Student: The site we're studying on tail terminator, a phage tail protein, poses a mixed problem. A helix offers acidic side chains close to a tyrosine, a histidine and a valine, and a neighbouring loop adds a leucine, an asparagine and another acid. A binder has to answer charge and grease side by side. Here are the sequences, numbered straight along each chain rather than by an antibody scheme.
Target, tail terminator: MSARHFIYGSMVEDSELLELVGELNPRIFAKKTMTSSKEIHPFIVYKLGNETLEVANEEWEASRQFFQIWVHDYHDSDTGDYETIDKVIERLRKIFYLKNSKEEGVWITNWVETSQDLNDDTLNTLFKYVRFQLIRRAQ
Starting nanobody, our first reference: DVQLQESGGGLVQAGGSLRLSCAASGSTFPIHKMGWWRQAPGKEREFVARIDRYGNTLLADSVKGRFTISIDSAENTLALQMNRLKPEDTAVYYCFADIDAQYWGQGTQVTVSS

Folding the sequences together gives this model.
Amino acid sequence: MSARHFIYGSMVEDSELLELVGELNPRIFAKKTMTSSKEIHPFIVYKLGNETLEVANEEWEASRQFFQIWVHDYHDSDTGDYETIDKVIERLRKIFYLKNSKEEGVWITNWVETSQDLNDDTLNTLFKYVRFQLIRRAQ
Amino acid sequence: DVQLQESGGGLVQAGGSLRLSCAASGSTFPIHKMGWWRQAPGKEREFVARIDRYGNTLLADSVKGRFTISIDSAENTLALQMNRLKPEDTAVYYCFADIDAQYWGQGTQVTVSS
């Protein structure tokens, strides 16, 4: 199965995350999203990094791949309040806490880092990112 | 490539019924969720209904009791049964699917005349 299917599915199937990012219209994007509206919910953009060989033997191969998730917030950009973003990141860390999936061939996910408070002057948002890795069977 | 194809739209008198269908092609991955949004002229898209792969459904308040979302097991397609249609239901209805990203159909017109 695809790492993208696993990552996206893990997020859209999580009811607590959906409450934070718009349960009816969850704003979770694999690529750069449409620009600003004055939305009250944060939005998520995620991207996969290079897939690299982790281990191989005569029977199977496993790969490692980083993925990074940005959480943007228009609503609080004037106040500098990261509380909503931090709730989303806390939930993402729970979703991907040592997560595995036999269906998707994912052996484990690990948290790697969470960014400091950041802002995007082009989008006029507050944001933070969180970075994970996943290890999965390549074949 | 994932493609979504809507069908079943058309013109109907108020109080009537229509059944929309949506077929997904080009995906080898399980579909996490499917559903419908609609867009009336001059308005933003609004949520109508969704169903997940476990059969759990969610409908917008404006259509509860009138619309039913389901998987048509005989056709293995998403369906939206729309009953007691009102002029306010006039819109382009878009199918969406959550797979490894969110995909959208081109839409089907539903027109409800008074």

Tutor: Keep one caution in mind: every structure and binding effect we discuss is computed, and none has been measured. Each substitution is tried on the reference, which changes only when a design is predicted to bind better.

Student: First, phenylalanine in place of the binder's Arg53, in CDR2. The arginine forms salt bridges with the target's Glu13 and Glu103. What's the verdict?

Tutor: Unfavourable, with much weaker predicted binding, so the reference stays. The model finds no reliable placement for Phe53, so there are no new contacts to read. The likely reason is charge: phenylalanine can't pair with two acids.

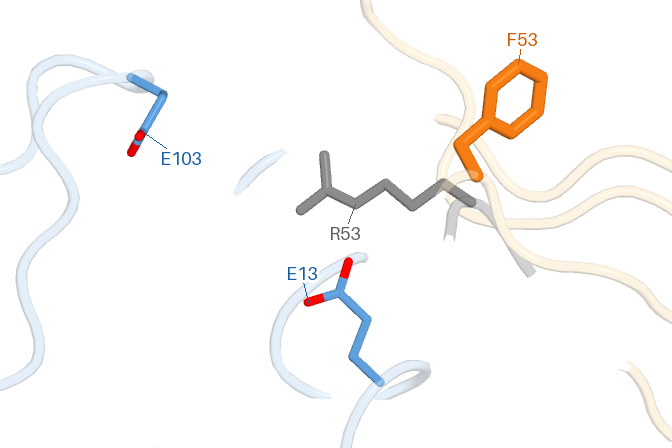
Phenylalanine in place of Arg53, with the target's Glu13 and Glu103; the old side chain is gray, the new one orange and the target's residues blue. Throughout, dashed lines are the polar contacts of just the one model drawn; the description keeps to bonds found in a majority of the models.

Student: What about lysine in place of Arg53, facing the same two glutamates? Is predicted binding increased, decreased or unchanged?

Tutor: Unchanged, or close to it, so the reference keeps Arg53. Lys53 is modelled with salt bridges to both Glu13 and Glu103. Presumably the positive charge is what counts here.

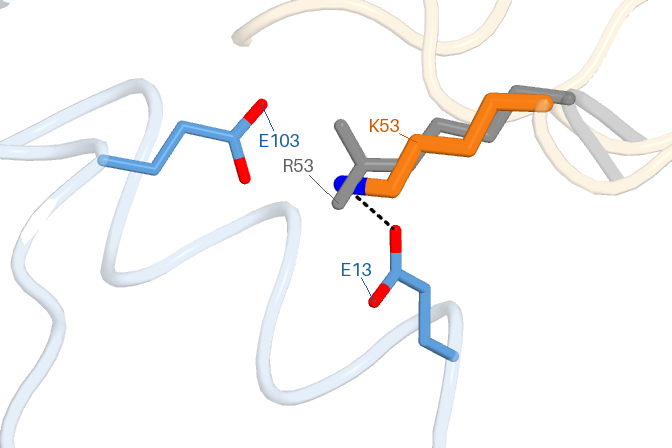
Lysine in place of Arg53, beside the target's Glu13 and Glu103.

Student: Now CDR1: leucine in place of Phe29. The phenylalanine lies against the target's Met1, Ser2 and His5. Is the substitution deleterious?

Tutor: No; it is predicted to be advantageous, and Leu29 joins the reference. Yet Leu29 touches the same three residues, so the contacts don't explain the gain. All we can say is that a smaller, non-aromatic greasy side chain serves at least as well here.

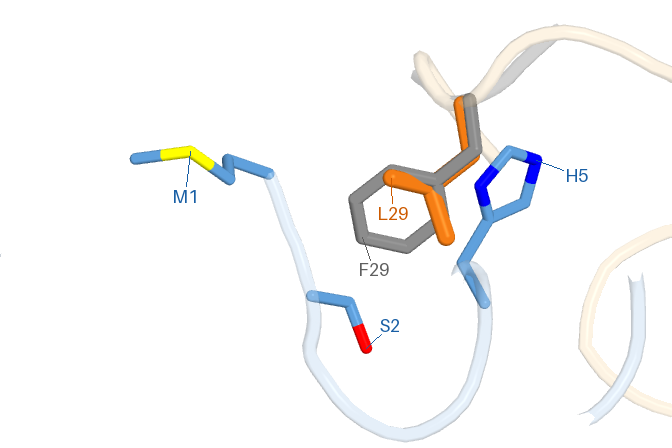
Leucine in place of Phe29, near the target's Met1, Ser2 and His5.

Student: In CDR3, serine in place of Ile99. The isoleucine only grazes the target's His5 and Tyr8. True or false: serine would boost affinity?

Tutor: False; predicted affinity drops sharply, and Ile99 stays. Ser99 gets no trustworthy position in the model. Serine is smaller and more polar, so lost greasy bulk may be to blame, though such light contacts hardly account for so large a drop.

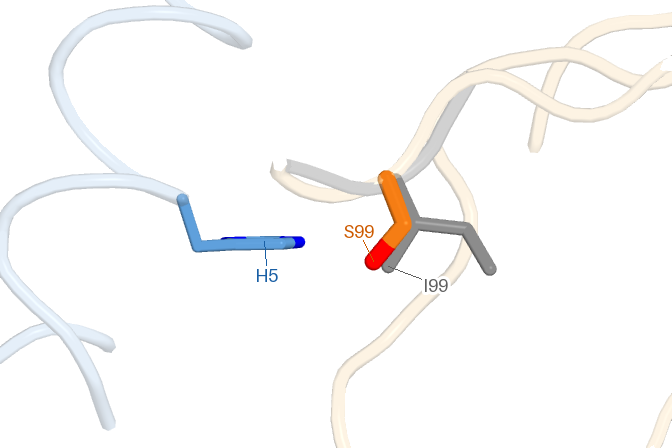
Serine in place of Ile99, with the target's His5.

Student: Next, threonine in place of Gln102, also in CDR3. The glutamine has only slight contact with the target's Tyr8 and Asn25. Is the change likely to be harmful?

Tutor: Yes, likely harmful: binding is predicted to be weaker, and Gln102 is retained. The model is unsure where Thr102 sits. Threonine is shorter and lacks the amide group, which may matter beside Asn25, but the evidence is thin.

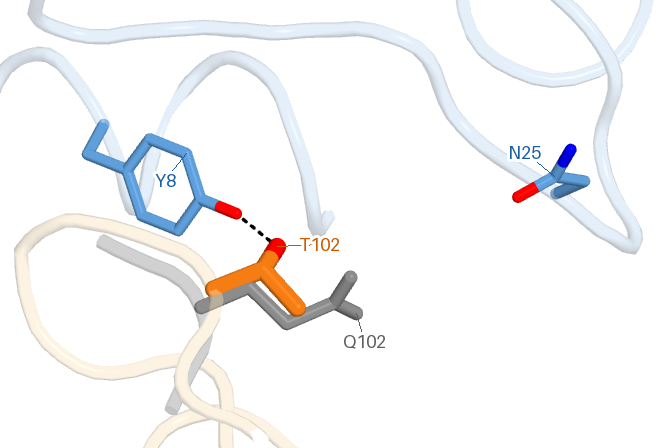
Threonine in place of Gln102, with the target's Tyr8 and Asn25.

Student: Back to CDR1, with lysine in place of His32. The histidine hydrogen-bonds to the target's His5 and Glu13 and packs against His5, Gly9, Val12 and Glu13. What's the verdict?

Tutor: Unfavourable, with a large predicted loss, so His32 remains. No dependable pose emerges for Lys32. A positive charge near Glu13 sounds attractive, but it probably doesn't repay the loss of a flat aromatic ring against the helix.

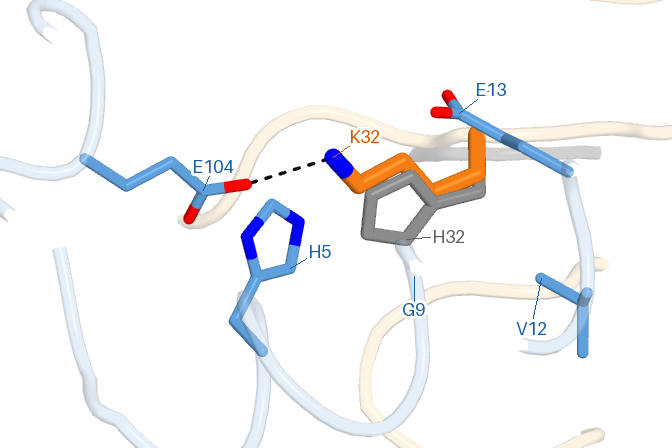
Lysine in place of His32, among the target's His5, Gly9, Val12, Glu13 and Glu104.

Student: Would arginine in place of His32 do any differently, given the same starting contacts with His5, Gly9, Val12 and Glu13? Increased, decreased or unchanged?

Tutor: Decreased, again by a wide margin in the predictions, and the reference is unaltered. Arg32 can't be placed with confidence either. The same inference fits: a long charged chain seems a poor substitute for the ring.

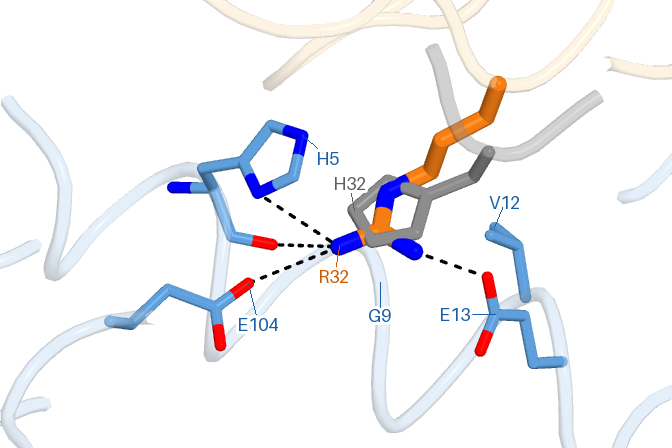
Arginine in place of His32, among the target's His5, Gly9, Val12, Glu13 and Glu104.

Student: Let's return to Ile99, which lightly brushes the target's His5 and Tyr8. Is threonine in its place deleterious?

Tutor: Yes, deleterious in the predictions, though less severely than serine was, so Ile99 stays. Thr99 still makes only glancing contact, with His5, Tyr8 and Gly9. Threonine keeps more bulk than serine but is more polar than isoleucine, which fits a preference for grease without proving one.

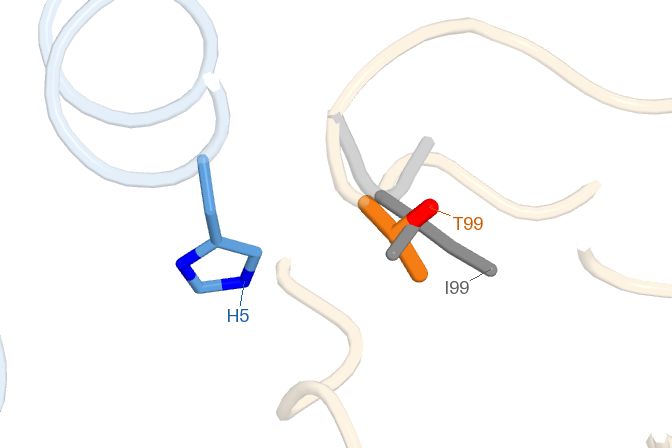
Threonine in place of Ile99, with the target's His5.

Student: Asparagine in place of Arg53, then, where the arginine bridges the target's Glu13 and Glu103. True or false: it would boost affinity?

Tutor: False; predicted affinity goes down, and Arg53 is kept. Asn53 has only faint contact with Glu13, and both salt bridges are gone. Asparagine is polar but uncharged and shorter, so polarity alone doesn't seem to be enough beside these acids.

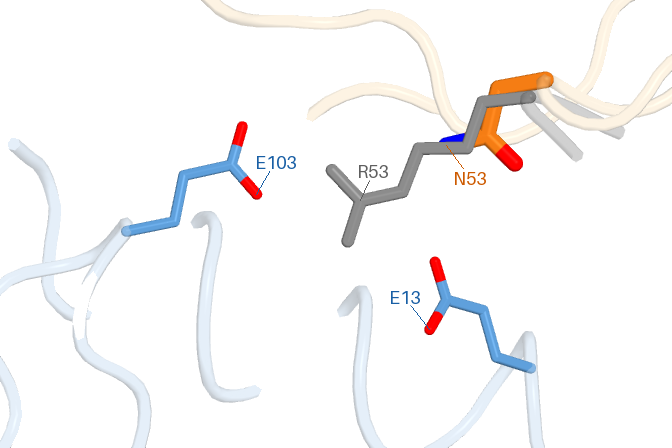
Asparagine in place of Arg53, with the target's Glu13 and Glu103.

Student: Now glycine in place of Asp98, in CDR3. The aspartate hydrogen-bonds to the target's Tyr8 and packs against it. Is glycine likely to be harmful?

Tutor: Yes, likely very harmful: the predicted loss is large, and Asp98 stays. The model offers no firm pose for the variant. Glycine has no side chain to cover Tyr8, which is the probable cause.

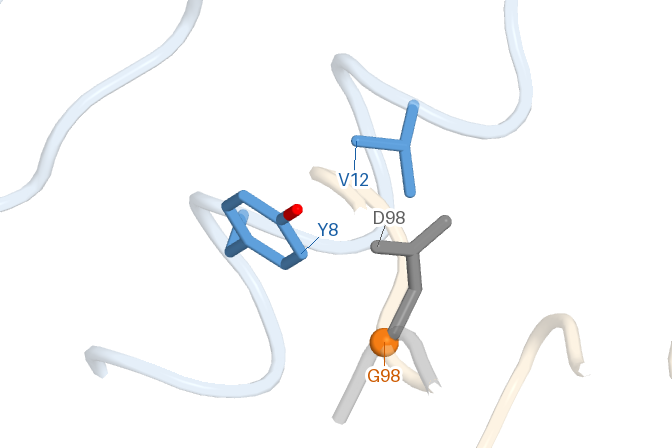
Glycine in place of Asp98, laid onto the earlier design's pose, with the target's Tyr8 and Val12.

Student: Could we retry lysine in place of Arg53, now that Leu29 is in the reference? The arginine still bridges the target's Glu13 and Glu103. What's the verdict?

Tutor: Neutral. Predicted binding is about the same, so arginine stays. This time Lys53 bridges only Glu13, not Glu103. Keeping the charge near Glu13 may be enough to hold binding level.

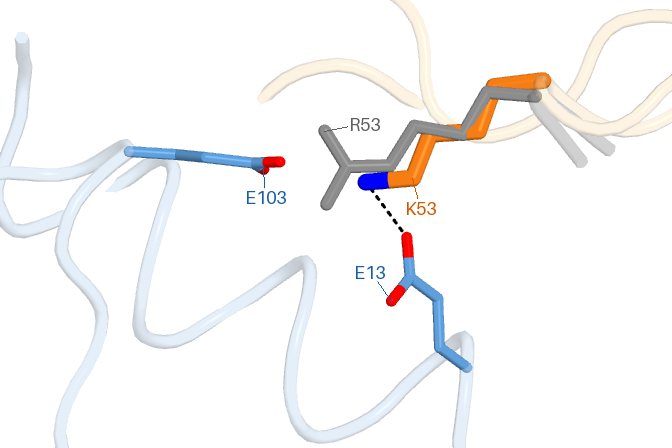
Lysine in place of Arg53 in the reference with Leu29, with the target's Glu13 and Glu103.

Student: Then phenylalanine in place of His32, which hydrogen-bonds to the target's His5 and Glu13 and packs on His5, Gly9, Val12 and Glu13. Is binding increased, decreased or unchanged?

Tutor: Increased, according to the predictions, so Phe32 joins Leu29 in the reference. The hydrogen bonds disappear, but Phe32 packs against the same four residues. An aromatic, greasier ring apparently suits this surface better than hydrogen bonding does.

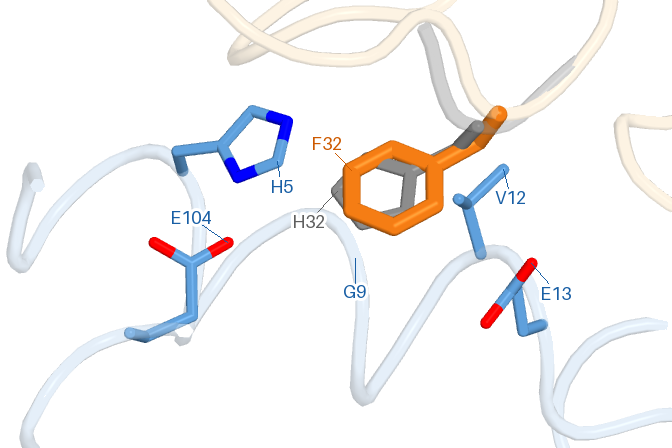
Phenylalanine in place of His32, among the target's His5, Gly9, Val12, Glu13 and Glu104.

Student: Leucine in place of Asp98 would give up the aspartate's hydrogen bond to the target's Tyr8, where it also packs. Is that deleterious?

Tutor: No; it is predicted to be advantageous, and Leu98 enters the reference with Leu29 and Phe32. Leu98 packs on both Tyr8 and Val12, and the binder's Gln102 gains a hydrogen bond to the target's Asn25. A greasy side chain probably fits this tyrosine and valine better than a charged one.

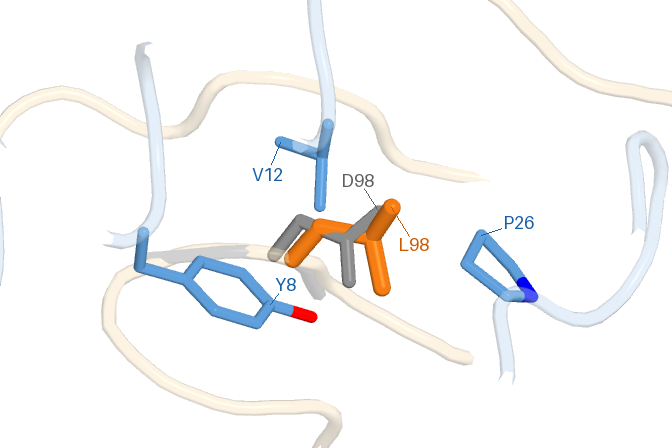
Leucine in place of Asp98, with the target's Tyr8, Val12 and Pro26.

Student: Next in CDR3 is tyrosine in place of Asp100. The aspartate packs on the target's Arg4 and His5, and its backbone hydrogen-bonds to Tyr46. True or false: tyrosine would boost affinity?

Tutor: False; predicted affinity stays about level, and Asp100 is kept. Tyr100 repeats all those contacts, while the binder's Phe32 also comes to pack on the target's Tyr8. Since the backbone bond doesn't depend on the side chain, a swap here may simply matter little.

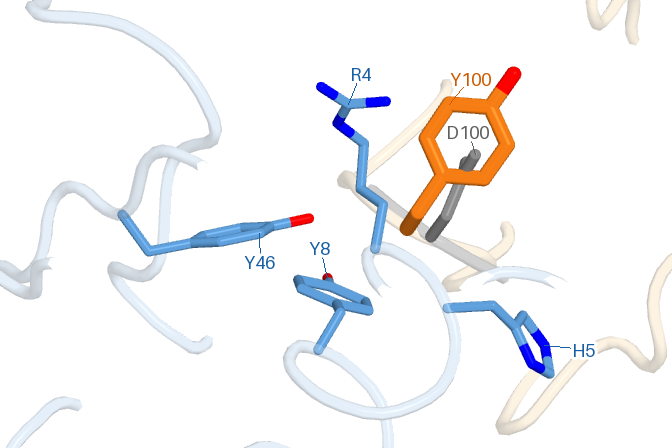
Tyrosine in place of Asp100, with the target's Arg4, His5, Tyr8 and Tyr46.

Student: What of proline in place of Leu98, which now packs on the target's Tyr8 and Val12? Is it likely to be harmful?

Tutor: Yes, likely very harmful, with a large predicted loss, so Leu98 stays. Pro98 still meets Tyr8 but not Val12. Elsewhere, Leu29 no longer packs on Ser2, and Arg50 loses its hydrogen bond to the backbone of Glu23. Gln102 gains contacts with the target's Pro26 and Phe29, evidently without making up the difference. Proline's smaller, rigid ring is a plausible culprit.

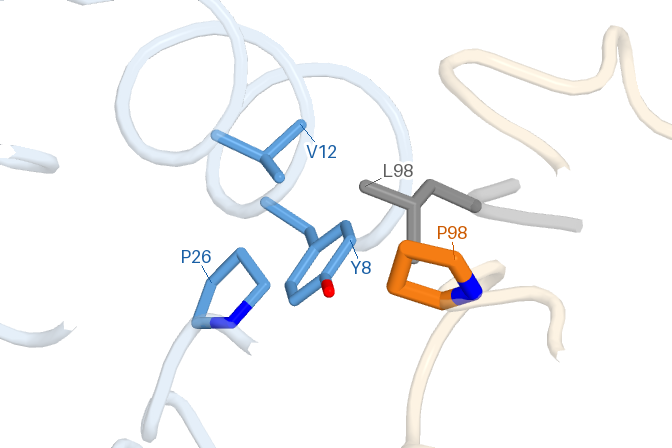
Proline in place of Leu98, with the target's Tyr8, Val12 and Pro26.

Student: Leucine in place of Lys33, in CDR1, is another greasy swap. The lysine's side chain hydrogen-bonds to the backbone of the target's Val12. What's the verdict?

Tutor: Unfavourable, with far weaker predicted binding; Lys33 remains. Leu33 keeps no steady contact with the target, although Phe32 picks up packing on Tyr8. Leucine can't form the lysine's hydrogen bond, which probably accounts for much of the loss.

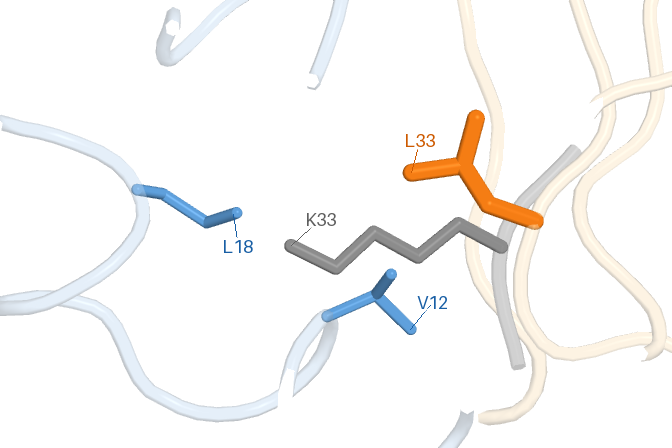
Leucine in place of Lys33, with the target's Val12 and Leu18.

Student: And alanine in place of Pro30, also in CDR1? The proline packs on the target's His5, and its backbone hydrogen-bonds there too. Increased, decreased or unchanged?

Tutor: Essentially unchanged in the predictions, so Pro30 stays. Ala30 keeps the backbone hydrogen bond but loses the packing. That small patch of side chain seems to contribute little.

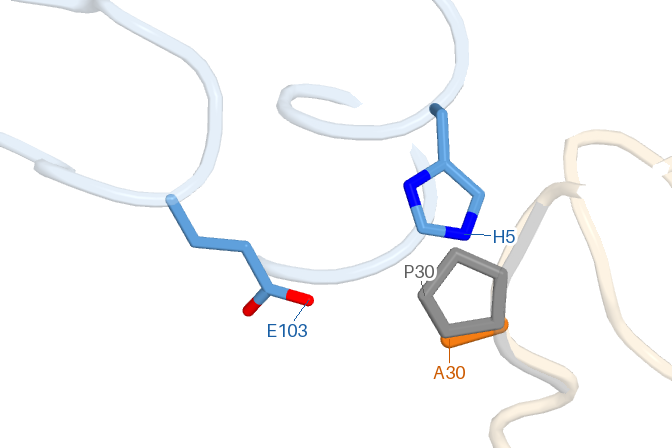
Alanine in place of Pro30, with the target's His5 and Glu103.

Student: So where does the reference end up?

Tutor: The best design carries three substitutions: leucine in place of Phe29, phenylalanine in place of His32, and leucine in place of Asp98. It is predicted to bind far better than the starting nanobody, though whether it really binds is unknown.
Best design: DVQLQESGGGLVQAGGSLRLSCAASGSTLPIFKMGWWRQAPGKEREFVARIDRYGNTLLADSVKGRFTISIDSAENTLALQMNRLKPEDTAVYYCFALIDAQYWGQGTQVTVSS

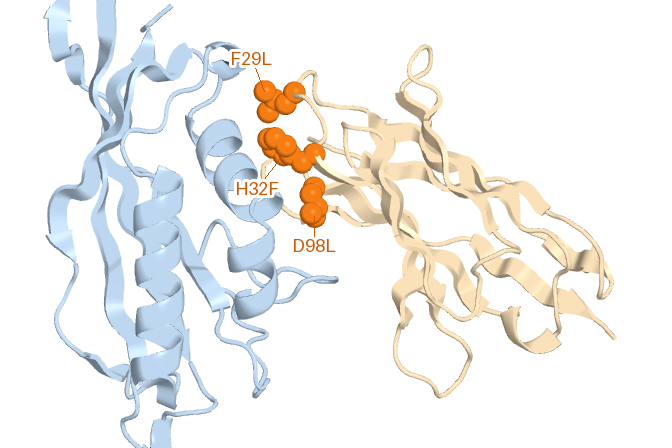
The whole final complex, with the target pale blue, the binder pale orange and the side chains that differ from the start as orange spheres.

Student: What does this target want from a binder, then?

Tutor: The predictions favor grease on the helix face and charge at its acidic edge. At position 32, use an aromatic ring, preferably phenylalanine, against the target's His5, Gly9, Val12 and Glu13; avoid lysine and arginine. At 98, choose leucine for Tyr8 and Val12, and avoid glycine and proline. At 53, keep a positive charge for Glu13 and Glu103: arginine and lysine score alike, while asparagine and phenylalanine lose ground. Keep Lys33 for its bond to the backbone of Val12.

Other positions deserve more caution. Leucine is favored over phenylalanine at 29, for reasons the contacts don't show. Isoleucine at 99 and glutamine at 102 look worth keeping, despite their modest contacts when tested. Positions 30 and 100 tolerated the single change tried at each. Arg50, which pairs with Glu23, and Trp37, Phe47 and Leu58, which started out against the loop's Leu24, were never varied, so their importance is only inferred. The broad lesson is to match each side chain to its immediate neighbours: an acid nearby doesn't make every position right for a positive charge, and a greasy patch doesn't make every position right for leucine.